# Reshaping a nanobody against an insect heat shock protein

An arginine sits in a loop near the N terminus of the target, the mitochondrial 10 kDa heat shock protein of Neoptera. Its long, positively charged side chain offers both a surface to pack against and hydrogen bond donors. The site also takes in a short helical segment and a largely nonpolar strand.

Target sequence: MASVATKFRPLFDRVLVKRLDAVKQSKGGIMLPESASKKIREATVIAVGPGARNQDGKPVPIDVNVGDRVLLPEYGGTAIQLDDDDSYTIFKESELLAKVE

Starting nanobody (VHH): QLQLVESGGGLVQAGGSMRLSCAASGSISTGLMGWHRQAPGKQRELVAAIVADVTLYDDSVKGRFTISRDNTKNTVYLQMNSLKVEDTAVYYCARSDYGFGYWDYWGQGTQVTVSS

The predicted pose of the binder on its target:
């Protein structure tokens, strides 16, 4: 069954991301303490909304593209499970800390 | 306007392997790329998708098919191993700028026929 994630359409300025595995986050070869490994997360942008409307009713485009790697805050976002995979999270664009590359 | 052109289809015996290619007329370094297939009398279905380093597969092809891409050649690949007769279909390359459910660009398809 290939398609629950393919039906997910973020509204407004929301962004669906998939968190990277913890091993990829420690790519420098340094073994991190368990508590330190929970502080900074990277994710791949899977879907983006059309953007919020400004006071004139015109869309304000999201400045994040599908395929971008982004840095997530330590807390926040709405975790969701898609296709038996619980690494998906919804954020507002303003909650993302940075594009990473 | 982005154009997608599939190649690599043909006739193959069950248990065999085949690699499909999808050449894009523009950059594929961003966005979602996917392979869909449509068997006779069935609806088109997503088979595999790739966005950055994330790959997703239909359960029917997991472990047998591998999607990959080469951004310098603007090309997406579908490596199909351990082919079964039920994999017979027209395979389509597609792209979305917004994510799943928003497939905006399609190729014309390439026929894959798996004989027993």
């Amino acid at each position: 069954m290939a398609s629950v994630a393919t039906k997910f359409r973020p509204l407004f300025d929301r962004v669906l991301v998939k968190r990277l595995d913890a091993v990829k986050q420690s790519k420098g070869g340094i073994m991190l303490p368990e508590s330190a490994s929970k502080k900074i997360r990277e994710a791949t942008v899977i879907a983006v909304g059309p953007g919020a409307r400004n006071q004139d009713g015109k869309p304000v485009p999201i400045d994040v593209n599908v395929g971008d790697r982004v840095l997530l805050p330590e807390y926040g976002g709405t975790a969701i499970q898609l296709d038996d995979d619980d690494s998906y999270t919804i954020f507002k664009e303003s909650e993302l800390l940075a594009k990473v590359e | 306007q982005l154009q997608l052109v599939e190649s690599g289809g043909g006739l193959v015996q069950a248990g065999g392997s085949m690699r499909l290619s999808c050449a894009a007329s523009g950059s594929i370094s961003t966005g979602l790329m996917g392979w869909h297939r449509q068997a006779p009398g069935k609806q088109r279905e997503l088979v595999a998708a790739i966005v950055a380093d994330v790959t997703l597969y239909d359960d029917s092809v997991k472990g047998r098919f591998t999607i990959s891409r080469d951004n310098t050649k603007n090309t997406v690949y579908l490596q199909m191993n351990s082919l079964k007769v039920e994999d017979t279909a027209v395979y389509y390359c597609a792209r979305s700028d917004y994510g799943f459910g928003y497939w905006d660009y399609w190729g014309q398809g390439t026929q894959v026929t798996v004989s027993s």

All structures and effects on binding here come from a computational model's assessment of the interface, not from measurement. Residues are numbered sequentially along each chain, without an antibody numbering scheme.

At the start, the binder's CDR3 loop makes backbone hydrogen bonds from Tyr98 to target Val48 and from Gly101 to target Thr6, while its Tyr102 rests against that arginine, Arg9. CDR1 and CDR2 meet the target around Val66 and Ile46, and binder Asp58 and Asp59 reach its N terminus. Each trial alters the best design so far, called the parent sequence.

## Trial 1: F100P and G101Y

Together, F100P and G101Y in CDR3 are predicted to strengthen binding. Binder Phe100 lies against target Ala5, Thr6 and Ile46, which proline only grazes. The new Tyr101 gives up glycine's backbone bond to target Thr6, but packs against Phe8, Arg9, Pro10 and Ala47 and hydrogen bonds to the Val48 backbone. Binder Ala52 and Tyr102 lose their packing.

The added ring plausibly outweighs these losses, although this trial cannot separate the two changes. Both enter the parent sequence.

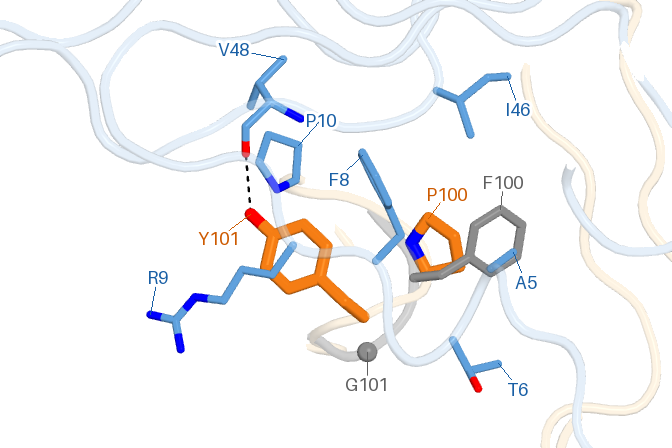
F100P and G101Y, with old side chains in gray, new ones in orange and target residues, including Thr6, Phe8, Arg9 and Val48, in blue. Only one of the repeated predictions is pictured each time, with dashes for its possible hydrogen bonds; only those that persist from model to model count as bonds in the text.

## Trial 2: P100A

With P100A, the nanobody is predicted to bind about as well as before. Alanine settles against target Thr6, which proline only brushes, and binder Leu56 also reaches Thr6, while binder Tyr101 leaves target Ala47. The proline ring appears dispensable, but the parent sequence stays as it is.

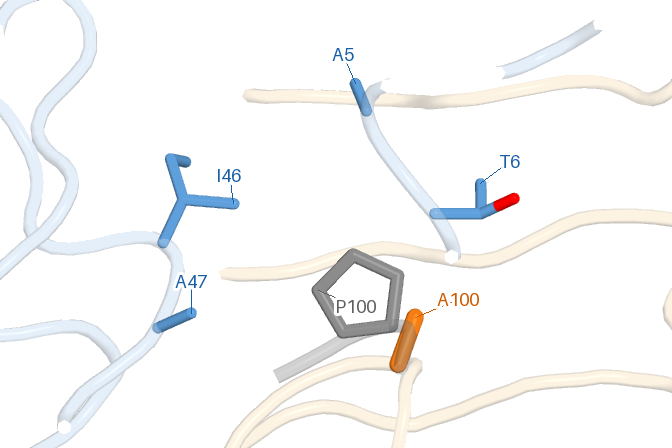
P100A beside target Ala5, Thr6, Ile46 and Ala47.

## Trial 3: G99N and Y101N

The pair G99N and Y101N is predicted to weaken binding greatly. In the parent sequence, Gly99 skims target Ile46, Ala47 and Val66, and Tyr101 covers a broad patch. The variant cannot be placed reliably, so its contacts are unknown. Crowding at position 99 and loss of the ring are both possible causes.

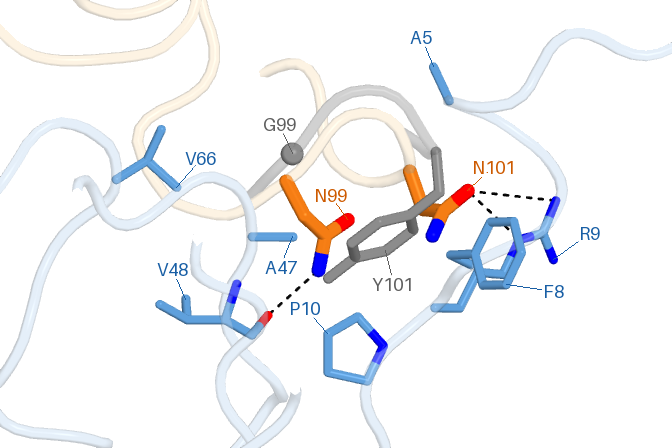
G99N and Y101N with target Phe8, Arg9, Ala47, Val48 and Val66.

## Trial 4: G99Y and Y101R

Combining G99Y with Y101R gives a design that is far inferior by the score. Again no dependable binding arrangement emerges. Tyrosine may be too bulky for the space at binder Gly99, and arginine at 101 could bring positive charge near target Arg9, but neither change is tested alone.

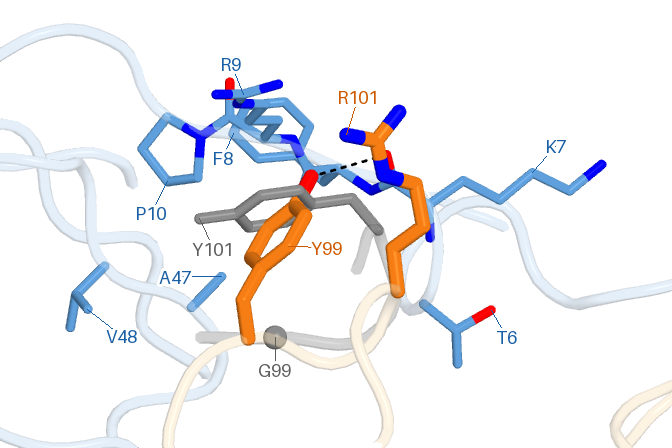
G99Y and Y101R with target Thr6 through Pro10, Ala47 and Val48.

## Trial 5: Y101S

The single change Y101S is predicted to weaken binding. Serine makes only glancing contact with target Thr6 through Arg9, losing tyrosine's packing and its hydrogen bond to the target's Val48 backbone. Both side chains carry a hydroxyl, so the difference probably lies in the ring's surface and reach.

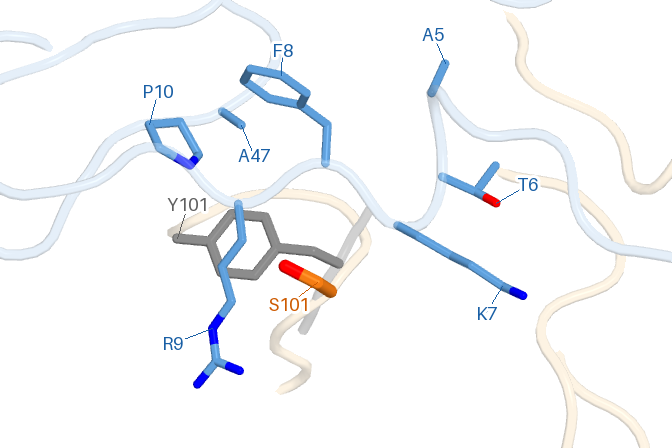
Y101S beside target Ala5 through Pro10 and Ala47.

## Trial 6: Y98R

A nanobody carrying Y98R is predicted to bind better. Position 98 keeps its backbone hydrogen bond with target Val48, an interaction that needs no particular side chain, and binder Leu56 gains packing against target Thr6. Arginine shows no new contact of its own, so the gain is not clearly explained. Y98R joins the parent sequence.

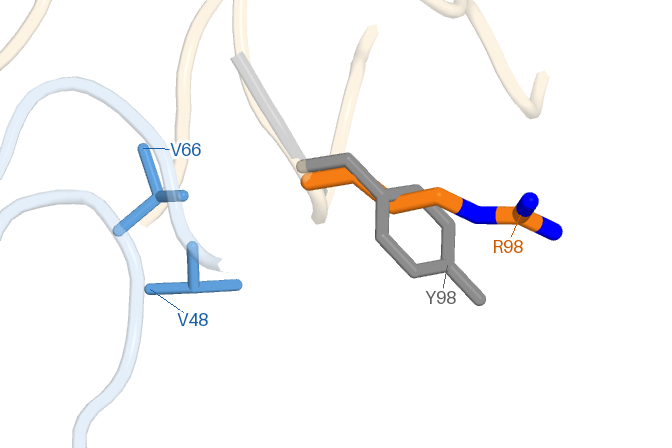
Y98R near target Val48 and Val66.

## Trial 7: R98Y and Y101G

Restoring two starting residues with R98Y and Y101G is inferior by the score. The backbone bond to target Val48 survives at position 98. In the current parent sequence, Tyr101 lies against target Lys7 through Pro10 and Ala47 and bonds to the backbones of Thr6 and Val48, whereas glycine merely brushes Thr6 through Arg9. Earlier trials suggest that both reversals could contribute.

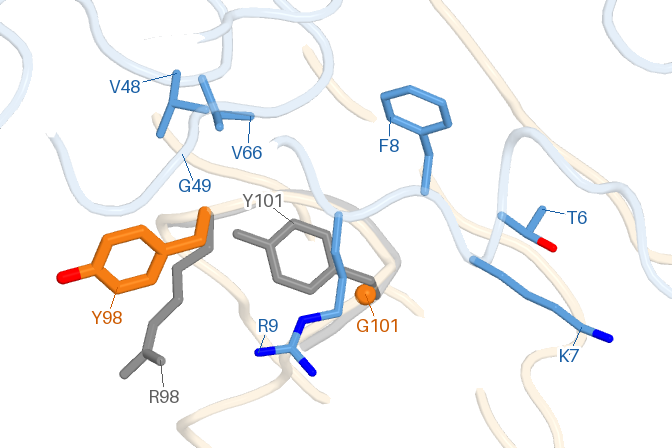
R98Y and Y101G with target Thr6 through Arg9, Val48 and Val66.

## Trial 8: D58E and P100R

With D58E and P100R, the design is predicted to bind much worse. Beforehand, binder Asp58 in CDR2 bonds to the backbone of target Ala2, and Pro100 rests on target Thr6 and Ile46. Afterward, the complex is too uncertain to read. A long positive side chain may fit poorly near target Lys7 and Arg9, though this pair cannot establish that.

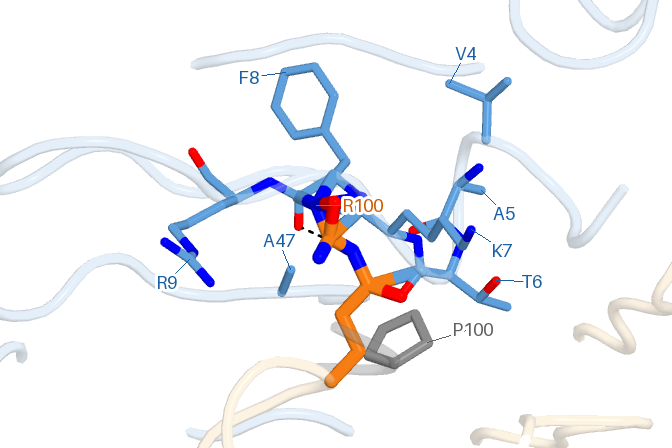
P100R with target Val4 through Arg9 and Ala47.

## Trial 9: Y101P

Y101P is predicted to weaken binding severely. Proline still contacts target Lys7 and Arg9, but loses the rest of tyrosine's packing and the hydrogen bonds to Thr6 and Val48. Proline has no backbone NH to donate and restricts the loop's shape, which may explain why it is so costly here.

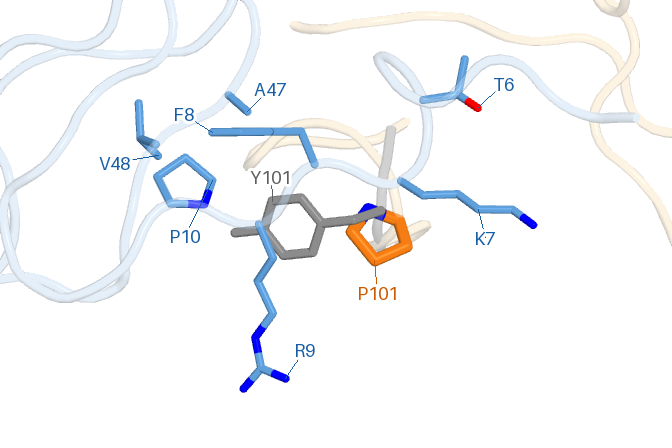
Y101P beside target Thr6 through Pro10, Ala47 and Val48.

## Trial 10: P100G

The P100G variant is superior by the score. Proline's packing against target Thr6 and Ile46 gives way to hydrogen bonds from the glycine backbone to the Thr6 backbone and to Arg9. Binder Thr30 now meets target Asn65, and binder Tyr102 returns to Arg9. In exchange, binder Tyr101 leaves target Phe8 and Arg9, and binder Asp53 loses its bond to target Thr44.

Glycine's flexibility and free NH probably let the main chain fit the target more closely. The change is carried forward.

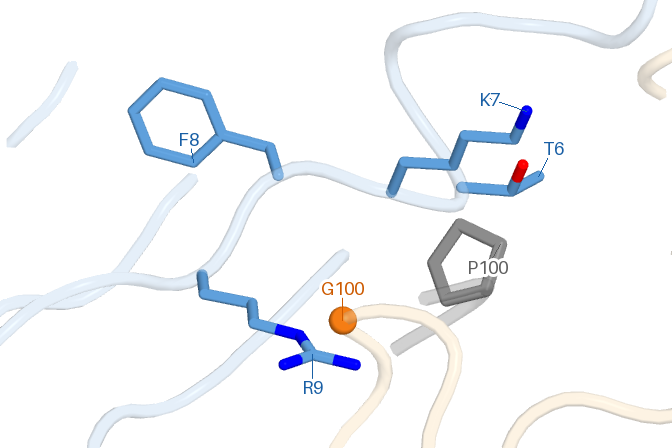
P100G beside target Thr6 through Arg9, with the old binder laid onto the new pose.

## Trial 11: L56M

Predicted binding is essentially unchanged by L56M in CDR2. Methionine keeps leucine's contact with target Thr6 and extends to Ser3. An extra contact need not bring an advantage, and the parent sequence retains leucine.

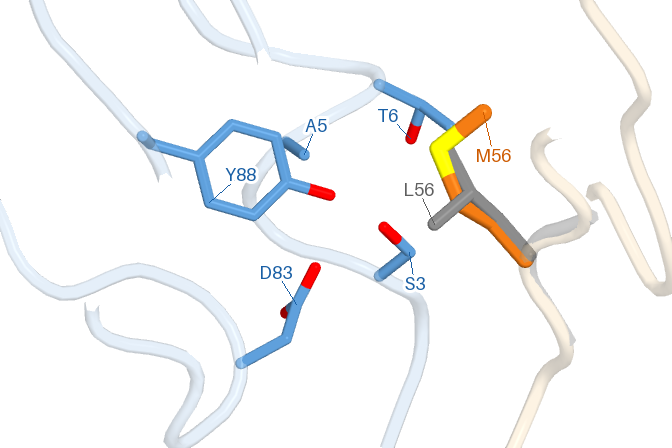
L56M near target Ser3, Thr6, Asp83 and Tyr88.

## Trial 12: Y102N

After Y102N, the nanobody is predicted to bind far worse. Binder Tyr102 both packs against target Arg9 and hydrogen bonds to it, while the shorter asparagine finds no lasting contact. New packing between binder Arg98 and target Val48 does not compensate. An aromatic ring suits arginine's flat, charged end, so losing that pairing is the likely cost.

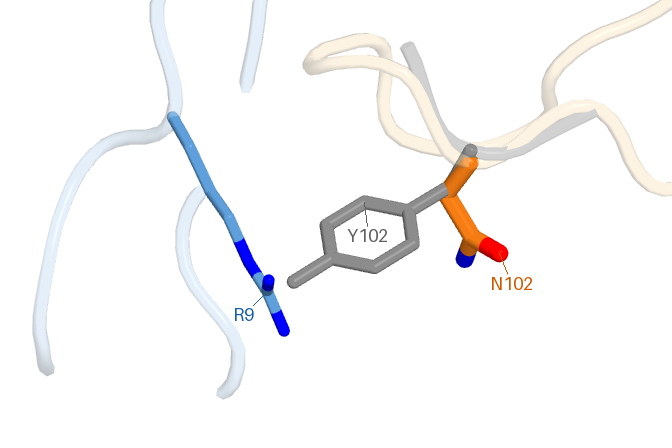
Y102N beside target Arg9.

## Trial 13: G100R

G100R is far inferior by the score. Binder Gly100 bonds through its backbone to target Thr6 and Arg9, but the variant has no trustworthy placement for comparison. A large side chain may prevent that close approach, in keeping with trial 8.

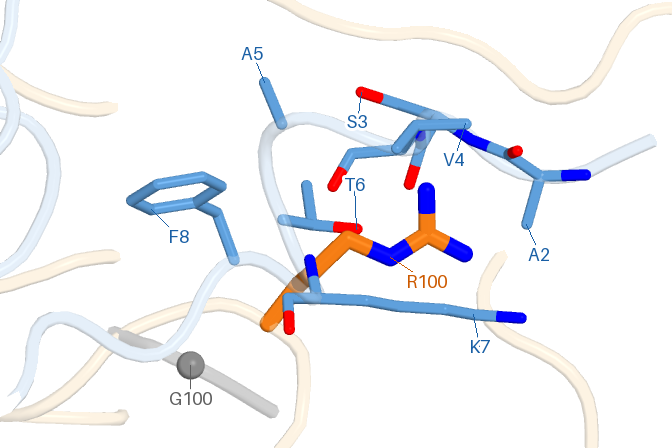
G100R near target Ala2 through Phe8, with the variant laid onto the earlier design's pose.

## Trial 14: L32K

In CDR1, L32K is predicted to weaken binding sharply. Leucine lightly touches the target's nonpolar Ile46 and Val66, whereas lysine bonds to the Thr6 backbone. Binder Val51 and Arg98 gain packing, but Tyr101 loses its backbone bond to target Thr6, Gly100 its bond to target Arg9, and Tyr102 its packing there. Lysine seems to gain its hydrogen bond by disturbing CDR3.

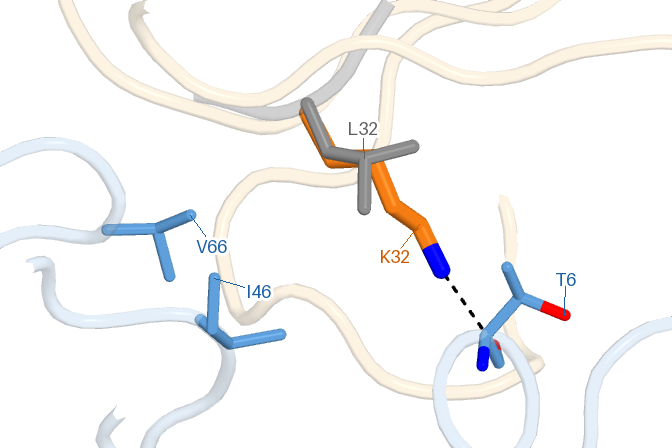
L32K among target Thr6, Ile46 and Val66.

## Trial 15: D58V and G100D

The design with D58V and G100D is predicted to bind much worse. Valine loses the hydrogen bonds that binder Asp58 makes to target Met1 and Ala2, and scarcely reaches Ala2. Binder Asp100 forms a salt bridge with target Arg9, but glycine's backbone bonds vanish, and binder Arg98 comes close to the like charge of Arg9. Either change could be responsible, and the salt bridge does not rescue the pair.

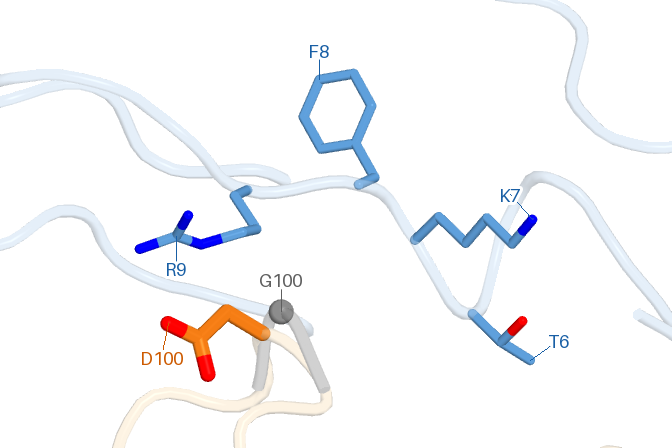
G100D beside target Thr6, Lys7, Phe8 and Arg9.

## Trial 16: T30W and R98M

Making T30W and R98M together is predicted to weaken binding. Tryptophan contacts target Asn65 as threonine does. Methionine keeps the backbone bond to target Val48 and adds packing against Val48 and Pro50. However, target Arg9 loses its bond to binder Gly100 and its packing with Tyr102, which may outweigh the added nonpolar contact.

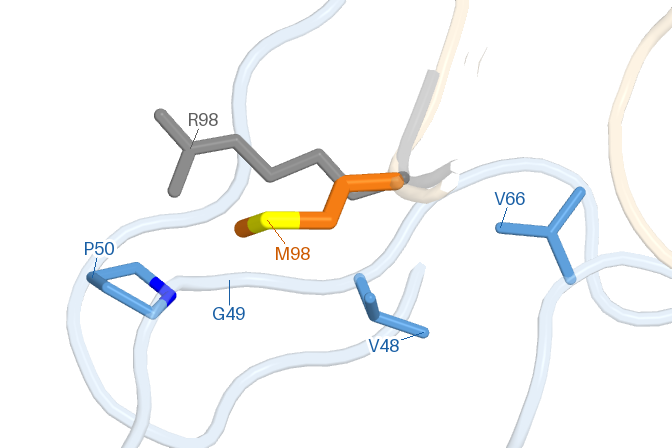
R98M near target Val48, Gly49, Pro50 and Val66.

## Trial 17: G100E

By the score, G100E is greatly inferior. Glutamate rests against target Thr6, but glycine's bonds to Thr6 and Arg9 disappear, as does the backbone bond from binder Tyr101 to Thr6. Binder Thr30 and Asp58 also lose contacts, though Tyr101 regains target Arg9. Since both charges fare badly at position 100, bulk or backbone shape is a likelier cause than the sign of the charge.

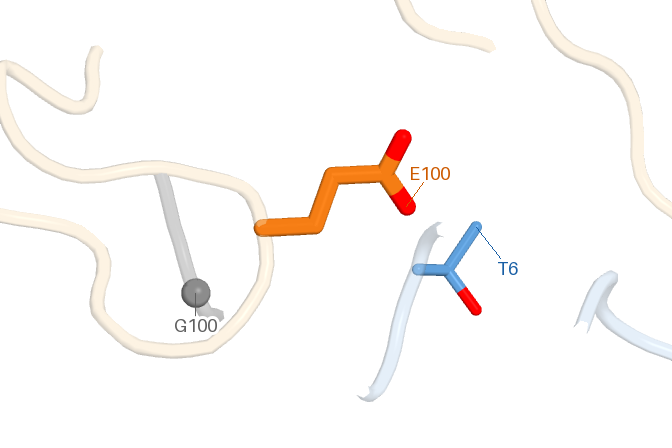
G100E beside target Thr6, with the old binder laid onto the new pose.

## Trial 18: G99E

The G99E variant is predicted to bind far worse. Binder Gly99 lies lightly against target Thr6, Ile46, Ala47 and Val66, and with glutamate the model settles on no reliable complex. Together with the paired changes in trials 3 and 4, this suggests little room for a side chain.

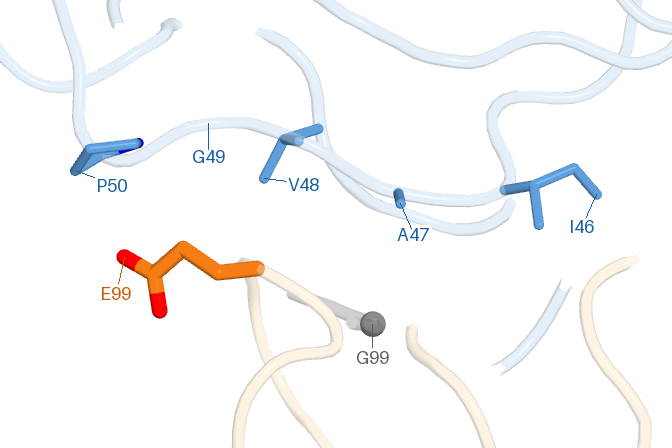
G99E near target Ile46 through Pro50, with the variant laid onto the earlier design's pose.

## Trial 19: D58E

On its own, D58E leaves predicted binding about the same. The longer glutamate loses aspartate's hydrogen bonds to target Met1 and Ala2 and only grazes them, and binder Thr30 leaves target Asn65. These contacts appear to matter little, which points to P100R as the main problem in trial 8. The parent sequence keeps Asp58.

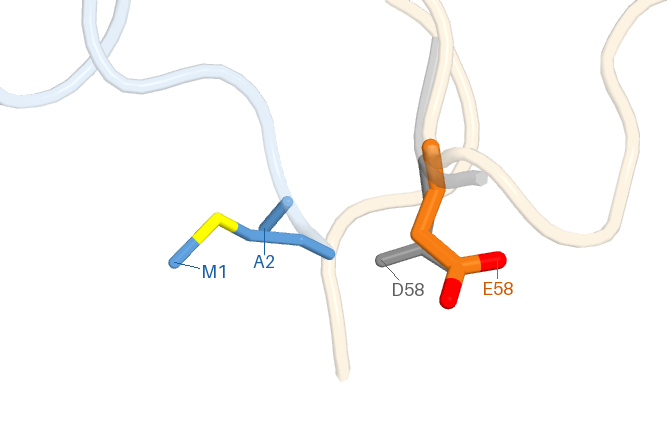
D58E beside target Met1 and Ala2.

## The resulting design

The best design is that of trial 10, which differs from the start by Y98R, F100G and G101Y. It is predicted to bind far better than the starting nanobody, although confidence in its modelled interface is only moderate.

Final sequence: QLQLVESGGGLVQAGGSMRLSCAASGSISTGLMGWHRQAPGKQRELVAAIVADVTLYDDSVKGRFTISRDNTKNTVYLQMNSLKVEDTAVYYCARSDRGGYYWDYWGQGTQVTVSS

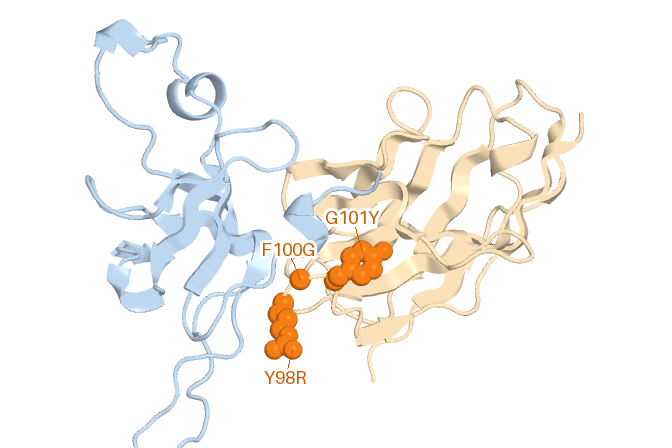
The whole final complex, with the target in pale blue, the binder in pale orange and side chains that differ from the start as orange spheres.

## What this target wants from a binder

The predictions favor a CDR3 whose backbone hydrogen bonds to target Thr6, Arg9 and Val48. Glycine is the preferred residue at binder positions 99 and 100, probably because it allows a close approach. Tyrosine is favored at 101, where it ends up against target Thr6 and Lys7, and at 102, where it engages Arg9. Arginine does better than tyrosine at 98, for reasons the contacts leave open.

Around this core, binder Gly31 bonds to the backbone of target Val66, and binder Val51 and Val54 cover target Val66 and Ile46, though these positions are untested. Positions 56 and 58 tolerate the conservative changes tried.

The predictions argue against large or charged side chains at binder positions 99 and 100, lysine at 32, and removing either tyrosine ring at 101 or 102. They favor preserving the loop's fit against target Thr6 and Arg9 over adding a salt bridge, hydrogen bond or nonpolar contact that disturbs it.